The starting design is a 66-residue minibinder that lies against a bacterial TIR domain-containing protein, making contact mainly through its second and third helices.

Target sequence: MRFLLARSLWVSVSGDVFISHANEDKAAVVSPLADHLKAAGLEVWLDAFELRIGDSLRRKIDSGFAGSRFGVVVLSNSFFRKGWPQYELDGLITRYVSGEQNLLPIWHNITKDEVMAQSPSLADKIARNTAQYTIEEIAKEIADVVRPPTFDD

Starting binder sequence: MARLSPEEAREWRRLLRRVRGHVPRRDRPLYRLVERSLRRGDLNPFVHLYGGRAFRRIAREIERRR

Co-folded model of the target and the binder:
Amino acid sequence: MRFLLARSLWVSVSGDVFISHANEDKAAVVSPLADHLKAAGLEVWLDAFELRIGDSLRRKIDSGFAGSRFGVVVLSNSFFRKGWPQYELDGLITRYVSGEQNLLPIWHNITKDEVMAQSPSLADKIARNTAQYTIEEIAKEIADVVRPPTFDD
Amino acid sequence: MARLSPEEAREWRRLLRRVRGHVPRRDRPLYRLVERSLRRGDLNPFVHLYGGRAFRRIAREIERRR
């Protein structure tokens, strides 16, 4: 009897983080981010969460949370060029604001004015931008919320 | 890290006081992370979001018992 198979049968949600992203952001952001998160001991899922023109953003996000506790969404010009209808973007904002799902936005290759043009509500949310923080720094902040460090007192 | 406004820091301190002693074991490391961050005057924005939801849920449960 294989040990790993037995663990997968008994754990309802085993994933730590999925990373929803446009394929254009994979080499520059998503793969390095996943590597840092994995080095921190997190289970990371990214390949199935590549976003394509014609996808349902809602379905991708729901699929991610079926298998993971946290979801990262990489917001970039490439992300918005997938041509999301406004109701998909509004749904993303509602999930983020409501807190029903642990959605963690990252901005990449996009300005506040460009996000504002897509969604003023999204532009006002607390997020990390790859222009201001390294991928390693962002990964540490994510890892700290997913698996907070212990402190000896 | 994002700098906290004085109002945000006050709200966080009130929330932590309300849930002190009621935080499940698995969330205690997060509680301590927030405590340390408040002394610095800043907070990891992902902790702000997730921690806020988790602790407000606990605070609502405490209020229901009163």
């Amino acid at each position: 009897m294989r040990f790993l198979l037995a663990r997968s049968l008994w754990v309802s949600v085993s994933g730590d983080v999925f990373i929803s992203h446009a394929n254009e952001d994979k080499a520059a952001v998503v793969s390095p981010l996943a590597d840092h998160l994995k080095a921190a001991g997190l289970e990371v899922w990214l390949d199935a969460f590549e976003l394509r023109i014609g996808d349902s953003l809602r379905r991708k996000i729901d699929s991610g949370f079926a298998g993971s506790r946290f979801g990262v969404v990489v917001l970039s010009n490439s992300f918005f060029r997938k041509g999301w209808p406004q109701y998909e973007l509004d749904g993303l904002i509602t999930r983020y604001v409501s807190g029903e799902q642990n959605l963690l936005p990252i901005w990449h290759n996009i300005t506040k004015d460009e996000v504002m043009a897509q969604s003023p509500s999204l532009a006002d949310k607390i997020a990390r931008n790859t222009a201001q923080y390294t991928i390693e720094e962002i990964a540490k902040e994510i890892a700290d919320v997913v698996r907070p460090p212990t402190f000896d007192d | 890290m994002a700098r906290l406004s004085p109002e945000e820091a006050r709200e966080w301190r009130r929330l932590l006081r309300r849930v002190r002693g009621h935080v499940p074991r698995r969330d205690r490391p997060l509680y301590r992370l927030v405590e340390r961050s408040l002394r610095r005057g800043d907070l990891n924005p992902f902790v702000h979001l997730y921690g806020g939801r988790a602790f407000r849920r606990i605070a609502r449960e405490i209020e229901r018992r009163r």

The binder's third helix rests on a largely nonpolar surface. Phe46 sits among the target's Leu104, Arg128, Glu141, Ile142 and Val145, with Pro45, Val47 and Tyr50 filling in around it. Further along, Leu49 meets the target's Tyr96 and Arg53 reaches its Gly99. The second helix follows the target's C-terminal tail, placing Pro29 and Leu30 against Pro148, and Arg32, Leu33 and Arg36 against Phe151. From the binder's loops, Met1 and Asn44 add hydrogen bonds near the target's Glu141.

All structures and outcomes here are computed predictions, not experimental measurements. Each variant is built on and compared with the baseline, meaning the best design so far.

Q: Is the variant with Pro29Glu and Asn44Asp predicted to improve binding to the target?

A: No, it is a predicted regression, and the baseline stays. Pro29, in the second helix, lies against the target's Pro148, while Asn44 hydrogen-bonds to the backbone of its Glu141. The variant has no reliable placement on the target. Asp44 lacks asparagine's side-chain hydrogen-bond donor and would bring negative charge close to Glu141. That is a plausible cause, but the two mutations cannot be separated.

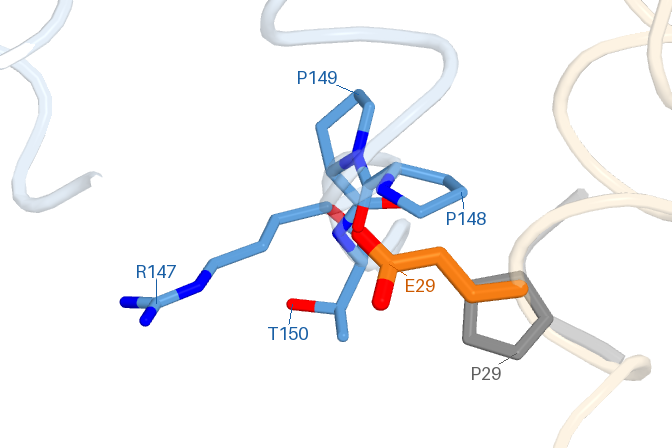
Pro29Glu laid onto the earlier design's pose near the target's Pro148, with the old side chain in gray, the new one in orange and target residues in blue. These views use one predicted model apiece and draw its polar contacts as dashes; a bond that most other predictions lack is treated as absent in the text.

Q: Would Leu33Ala with Arg53Gln be expected to give me a better binder than I have now?

A: No, a worse binder is predicted, so neither is kept. Leu33 covers the target's Asp144 and Phe151, and Arg53 hydrogen-bonds to the backbone of its Gly99. Both replacements are shorter, and the variant's position becomes uncertain. Lost contact at either site could be responsible.

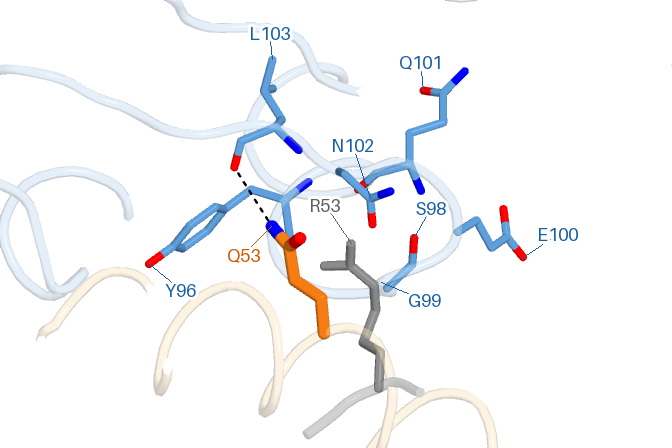
Arg53Gln near the target's Tyr96, Gly99 and Gln101.

Q: Should I expect Arg53Gln alone to boost binding?

A: No, expect a decline, and the baseline stands. Even with Leu33 intact, no dependable binding arrangement emerges. Glutamine can donate hydrogen bonds, but it is neutral and shorter, which suggests that arginine's reach or charge matters beside the target's Gly99.

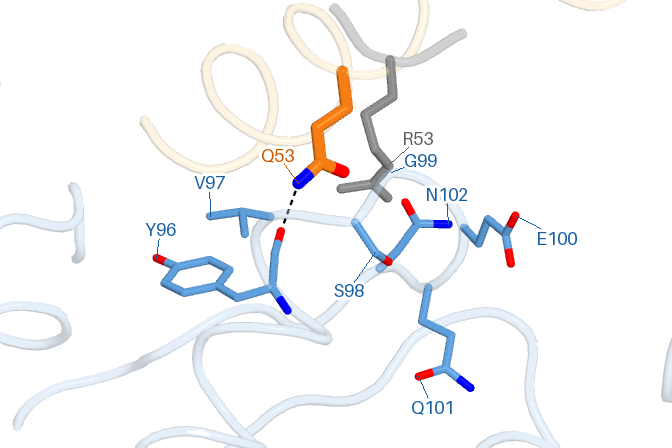
Arg53Gln beside the target's segment from Tyr96 to Asn102.

Q: Is the Leu30Tyr variant expected to keep, gain or lose binding?

A: It is likely to keep about the same binding, so Leu30 stays. Like leucine, the tyrosine lies against the target's Pro148, and it also meets Val145 and hydrogen-bonds to that residue's backbone. The binder shifts: Asp42 forms a salt bridge with the target's Arg128 and Pro45 meets its Ala127, while Met1 loses its hydrogen bond to Glu141. Extra contacts need not add up to a better design.

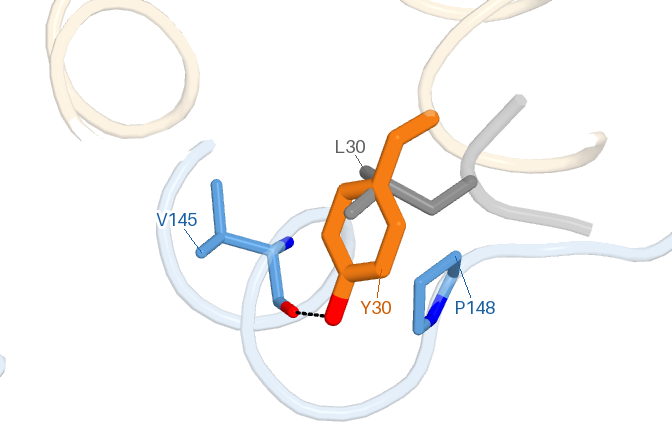
Leu30Tyr with the target's Val145 and Pro148.

Q: If I introduce Pro29Asp and Leu33Tyr, does predicted binding go down?

A: No, it goes up by a large margin, and both mutations enter the baseline. Tyr33 keeps leucine's contacts with the target's Asp144 and Phe151 and extends to Pro148 and Pro149. Asp29 only grazes the tail, where proline rested on Pro148. Elsewhere, Pro45 picks up the target's Glu141, while Phe46 and Val47 lose Val145. Aromatic rings fit well against proline and phenylalanine, making Tyr33 the likelier contributor, although the pair shares the credit.

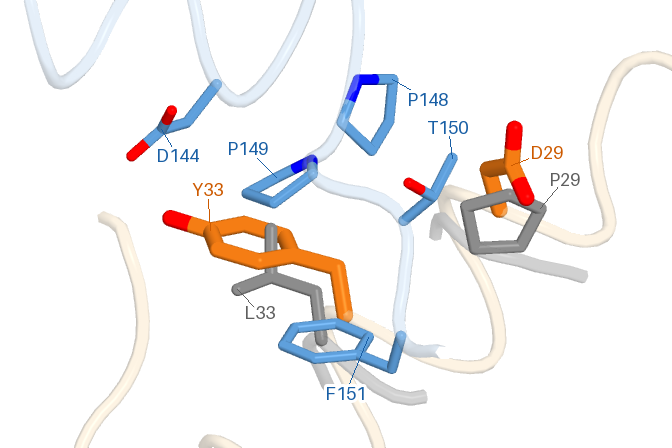
Leu33Tyr and Pro29Asp with the target's Asp144 and Pro148 through Phe151.

Q: Does the variant with Ala2Glu and Ala54Val represent an improvement in predicted binding?

A: Yes, an improvement, and both are carried forward. Ala2, in the opening loop, scarcely reaches the target's Arg128. Glu2 lies against it, forms a salt bridge with it and hydrogen-bonds to the target's Tyr133. Position 54, in the third helix, makes no lasting target contact with either side chain. Phe46 and Val47 regain the target's Val145, while hydrogen bonds from Met1 to Arg128 and from Arg53 to Gly99 disappear. The new charge pair is the clearest explanation, though Val54 may help indirectly.

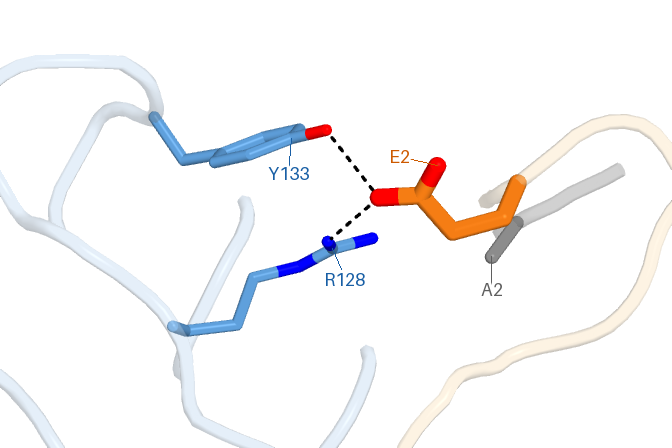
Ala2Glu with the target's Arg128 and Tyr133.

Q: Would Glu2Arg be expected to give me a better binder?

A: No, the prediction is a worse one, and Glu2 remains. Arginine loses the salt bridge to the target's Arg128 and the hydrogen bond to Tyr133, merely brushing Ile126 and Arg128. Met1 recovers its bond to Arg128 and Phe46 gains the target's Ile138, but these do not compensate. This single mutation supports the inference that an acid belongs opposite Arg128.

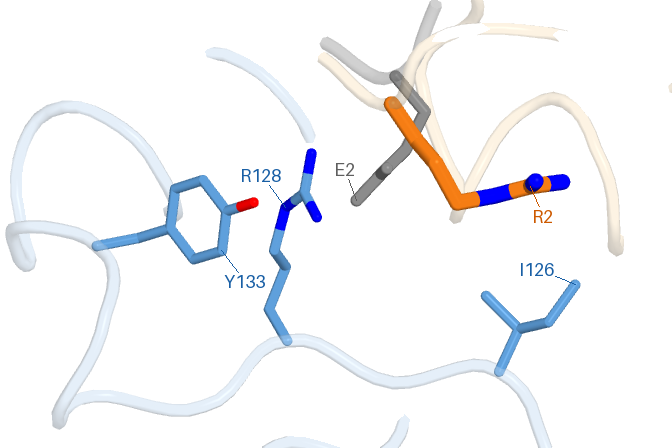
Glu2Arg near the target's Ile126, Arg128 and Tyr133.

Q: Should I expect Arg53Gln to boost binding on the present baseline?

A: No, expect a decline, so arginine stays. Arg53 now hydrogen-bonds to the backbone of the target's Tyr96 and lies against Gly99, and glutamine does both as well. The one loss is distant, between the binder's Tyr33 and the target's Phe151. The local contacts do not explain the result.

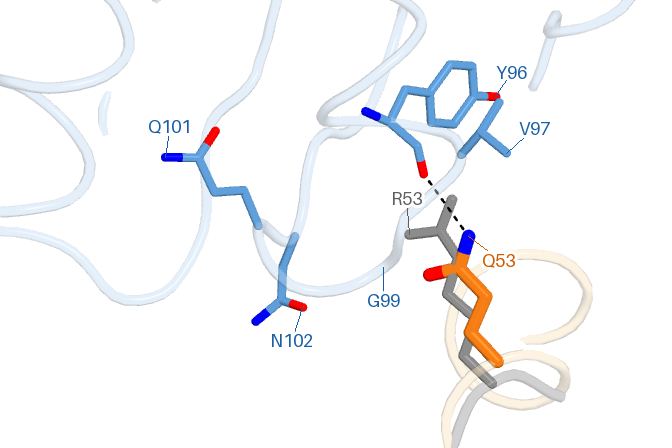
Arg53Gln with the target's Tyr96 and Gly99.

Q: Is the variant with Met1Ile and Arg53Tyr expected to keep, gain or lose binding?

A: It is likely to lose a great deal, and is set aside. The variant cannot be placed with confidence. Met1 bonds to the target's Glu141 through its backbone, which isoleucine could in principle do too. Tyrosine puts a rigid, neutral ring where flexible Arg53 reaches the target's Tyr96 and Gly99. The glutamine results cast suspicion on position 53, but Met1Ile may contribute.

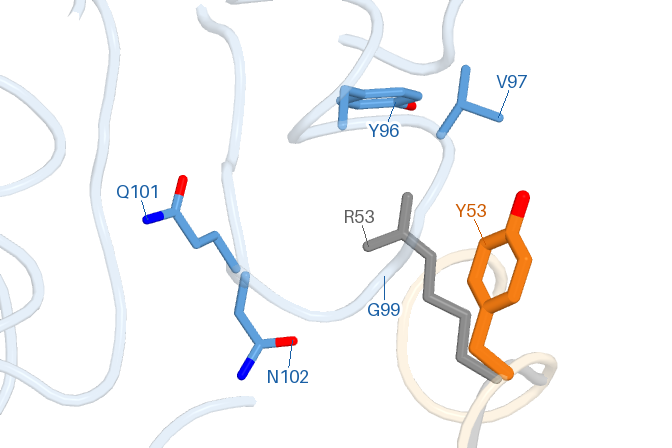
Arg53Tyr laid onto the earlier design's pose near the target's Tyr96 and Gly99.

Q: If I introduce Tyr33Arg and Arg36Asp, does predicted binding go down?

A: Yes, it drops sharply, and the baseline is unchanged. Tyr33 by now hydrogen-bonds to the target's Asp144 as well as lying against Asp144, Pro149 and Phe151, and Arg36 also leans on Phe151. The variant has no settled position. Arginine might seem a good partner for Asp144, but together these mutations remove a ring and a long side chain from around Phe151, probably loosening the hold on the tail.

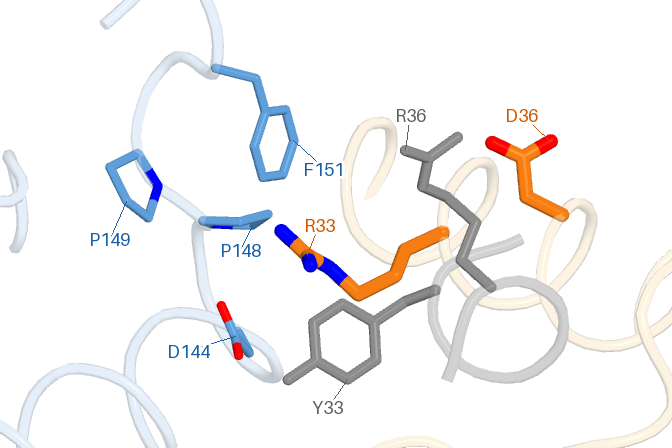
Tyr33Arg and Arg36Asp near the target's Asp144, Pro149 and Phe151.

Q: Is the variant with Arg36Thr and Leu49Lys a predicted improvement in binding?

A: No, it is a large predicted regression, and neither is kept. No trustworthy complex emerges. Threonine may be too short to replace Arg36 against the target's Phe151, and lysine brings a charge to the nonpolar contact between Leu49 and the target's Tyr96. Either or both could do the damage.

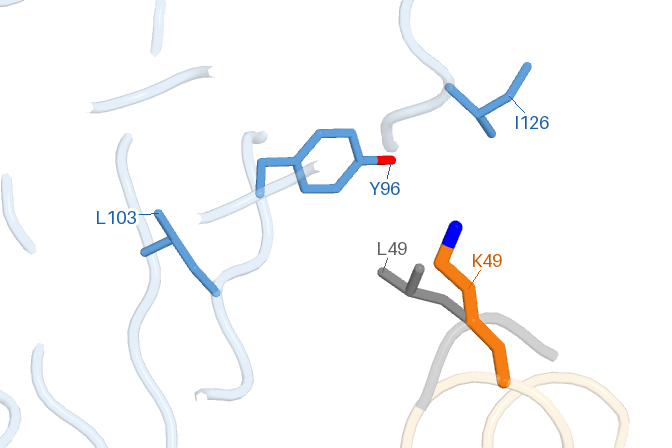
Leu49Lys near the target's Tyr96, Leu103 and Ile126.

Q: Would Met1Phe with Phe46Ile be expected to give me a better binder?

A: No, a much worse one is predicted, so the baseline holds. The variant's placement is unreliable. Phe46 fills the hollow lined by the target's Leu104, Arg128, Glu141, Ile142 and Val145, and smaller, branched isoleucine probably cannot fill it as well. Met1Phe adds a ring beside the backbone bond to Glu141, and its share of the loss is unknown.

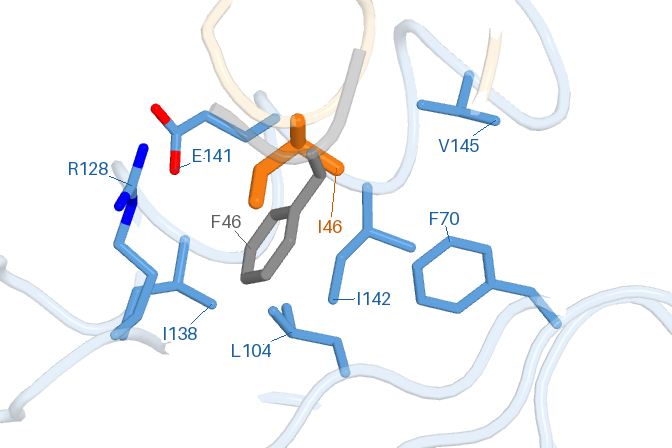
Phe46Ile among the target's Leu104, Arg128, Glu141, Ile142 and Val145.

Q: Should I expect Leu49Met to boost binding?

A: Yes, a large boost is likely, and Met49 joins the baseline. Leucine rests against the target's Tyr96, whereas methionine only lightly touches Tyr96, Leu103, Leu104 and Ile126. An unbranched, flexible side chain may adapt better to this nonpolar patch, but such faint contacts do not account for the size of the gain.

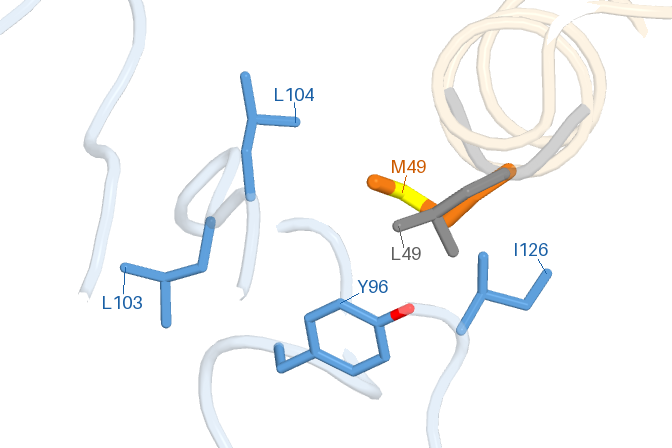
Leu49Met with the target's Tyr96, Leu103, Leu104 and Ile126.

Q: Is the variant with Leu30Gln and Pro45Ala expected to keep, gain or lose binding?

A: It is likely to lose heavily, and is not carried forward. Leu30 lies against the target's Pro148 and Pro45 against its Arg128, and without them the binder's position is uncertain. Glutamine offers less nonpolar surface than leucine or tyrosine, and alanine removes a ring that may steady the start of the third helix. Their effects cannot be told apart.

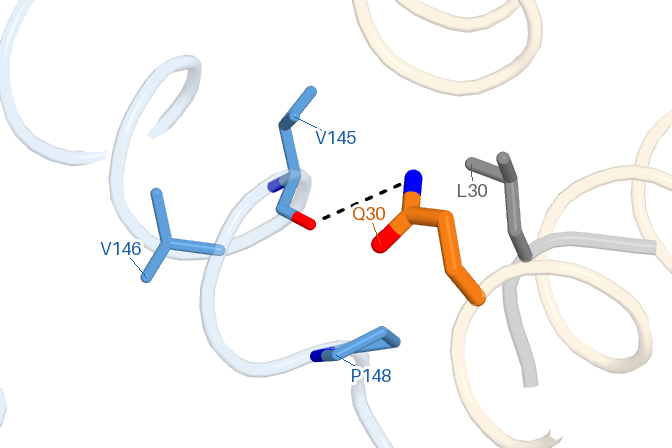
Leu30Gln near the target's Val145, Val146 and Pro148.

Q: If I introduce Tyr33Met, does predicted binding go down?

A: Yes, it falls steeply, and Tyr33 stays. No convincing arrangement is found. Methionine is nonpolar, but it has neither the flat ring that meets the target's Pro149 and Phe151 nor the hydroxyl to bond with Asp144. Nonpolar character alone appears insufficient to replace tyrosine.

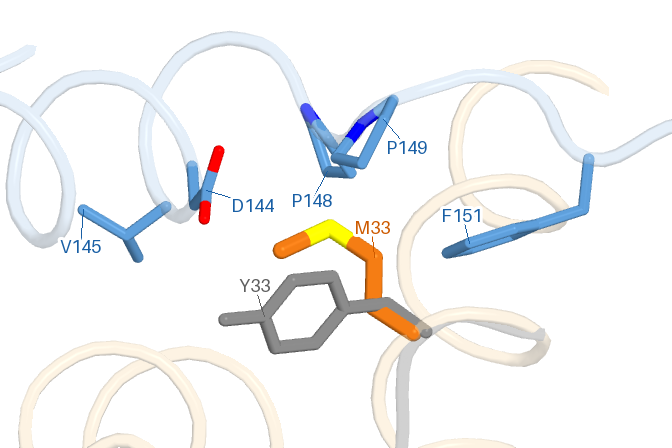
Tyr33Met laid onto the earlier design's pose near the target's Asp144, Pro149 and Phe151.

Q: Does the Tyr33His variant represent an improvement in predicted binding?

A: No, it is a large regression, and the baseline stands. Histidine offers a ring and can form hydrogen bonds, yet this variant also lacks a reliable placement. Being smaller and more polar, it may be unable to reach the target's Asp144 while covering Pro149 and Phe151.

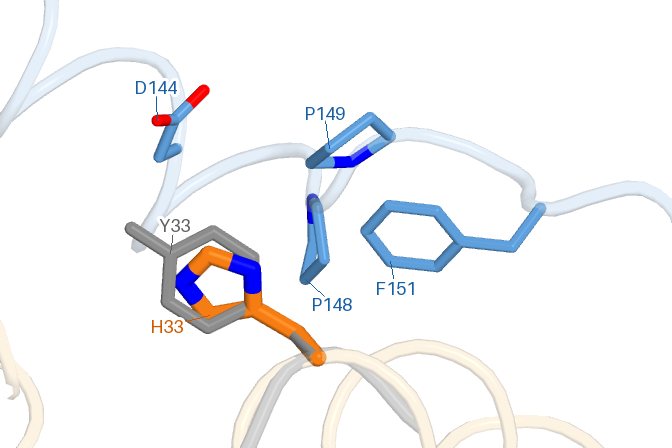
Tyr33His laid onto the earlier design's pose near the target's Asp144, Pro149 and Phe151.

The best design overall carries Ala2Glu, Pro29Asp, Leu33Tyr, Leu49Met and Ala54Val. It is predicted to bind far better than the starting design, with a confidently modelled interface.

Final binder sequence: MERLSPEEAREWRRLLRRVRGHVPRRDRDLYRYVERSLRRGDLNPFVHMYGGRVFRRIAREIERRR

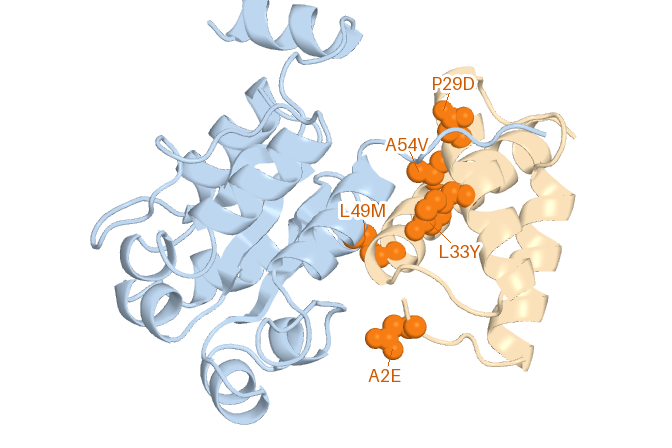
The whole final complex, with the target in pale blue, the binder in pale orange and side chains that differ from the start as orange spheres.

Against this target, the predictions favor a nonpolar core on the binder's third helix. Phe46 fills the hollow by the target's Leu104 and Ile142, supported by Pro45 against Arg128, Val47 against Val145, and Tyr50 against Phe70, Asn102 and Val145. Flexible, uncharged methionine is preferred at position 49, and arginine at position 53, beside the target's Tyr96 and Gly99.

Along the target's tail, they favor tyrosine at binder position 33, combining a broad ring with a hydrogen bond to Asp144. Leucine or tyrosine serves at position 30 against Pro148, and Arg36 is worth keeping against Phe151. In the loops, they favor glutamate at binder position 2, facing the target's Arg128 and Tyr133, and retaining Asn44 beside its Glu141. Asp29 and Val54 arrive only with other mutations, so their own value is unknown.

The clearest things to avoid are arginine at binder position 2, methionine or histidine at 33, and glutamine at 53. The predictions also argue against shrinking Arg36, Pro45 or Phe46, making position 30 a glutamine, or putting charge at 44 or 49, though that evidence comes only from paired mutations.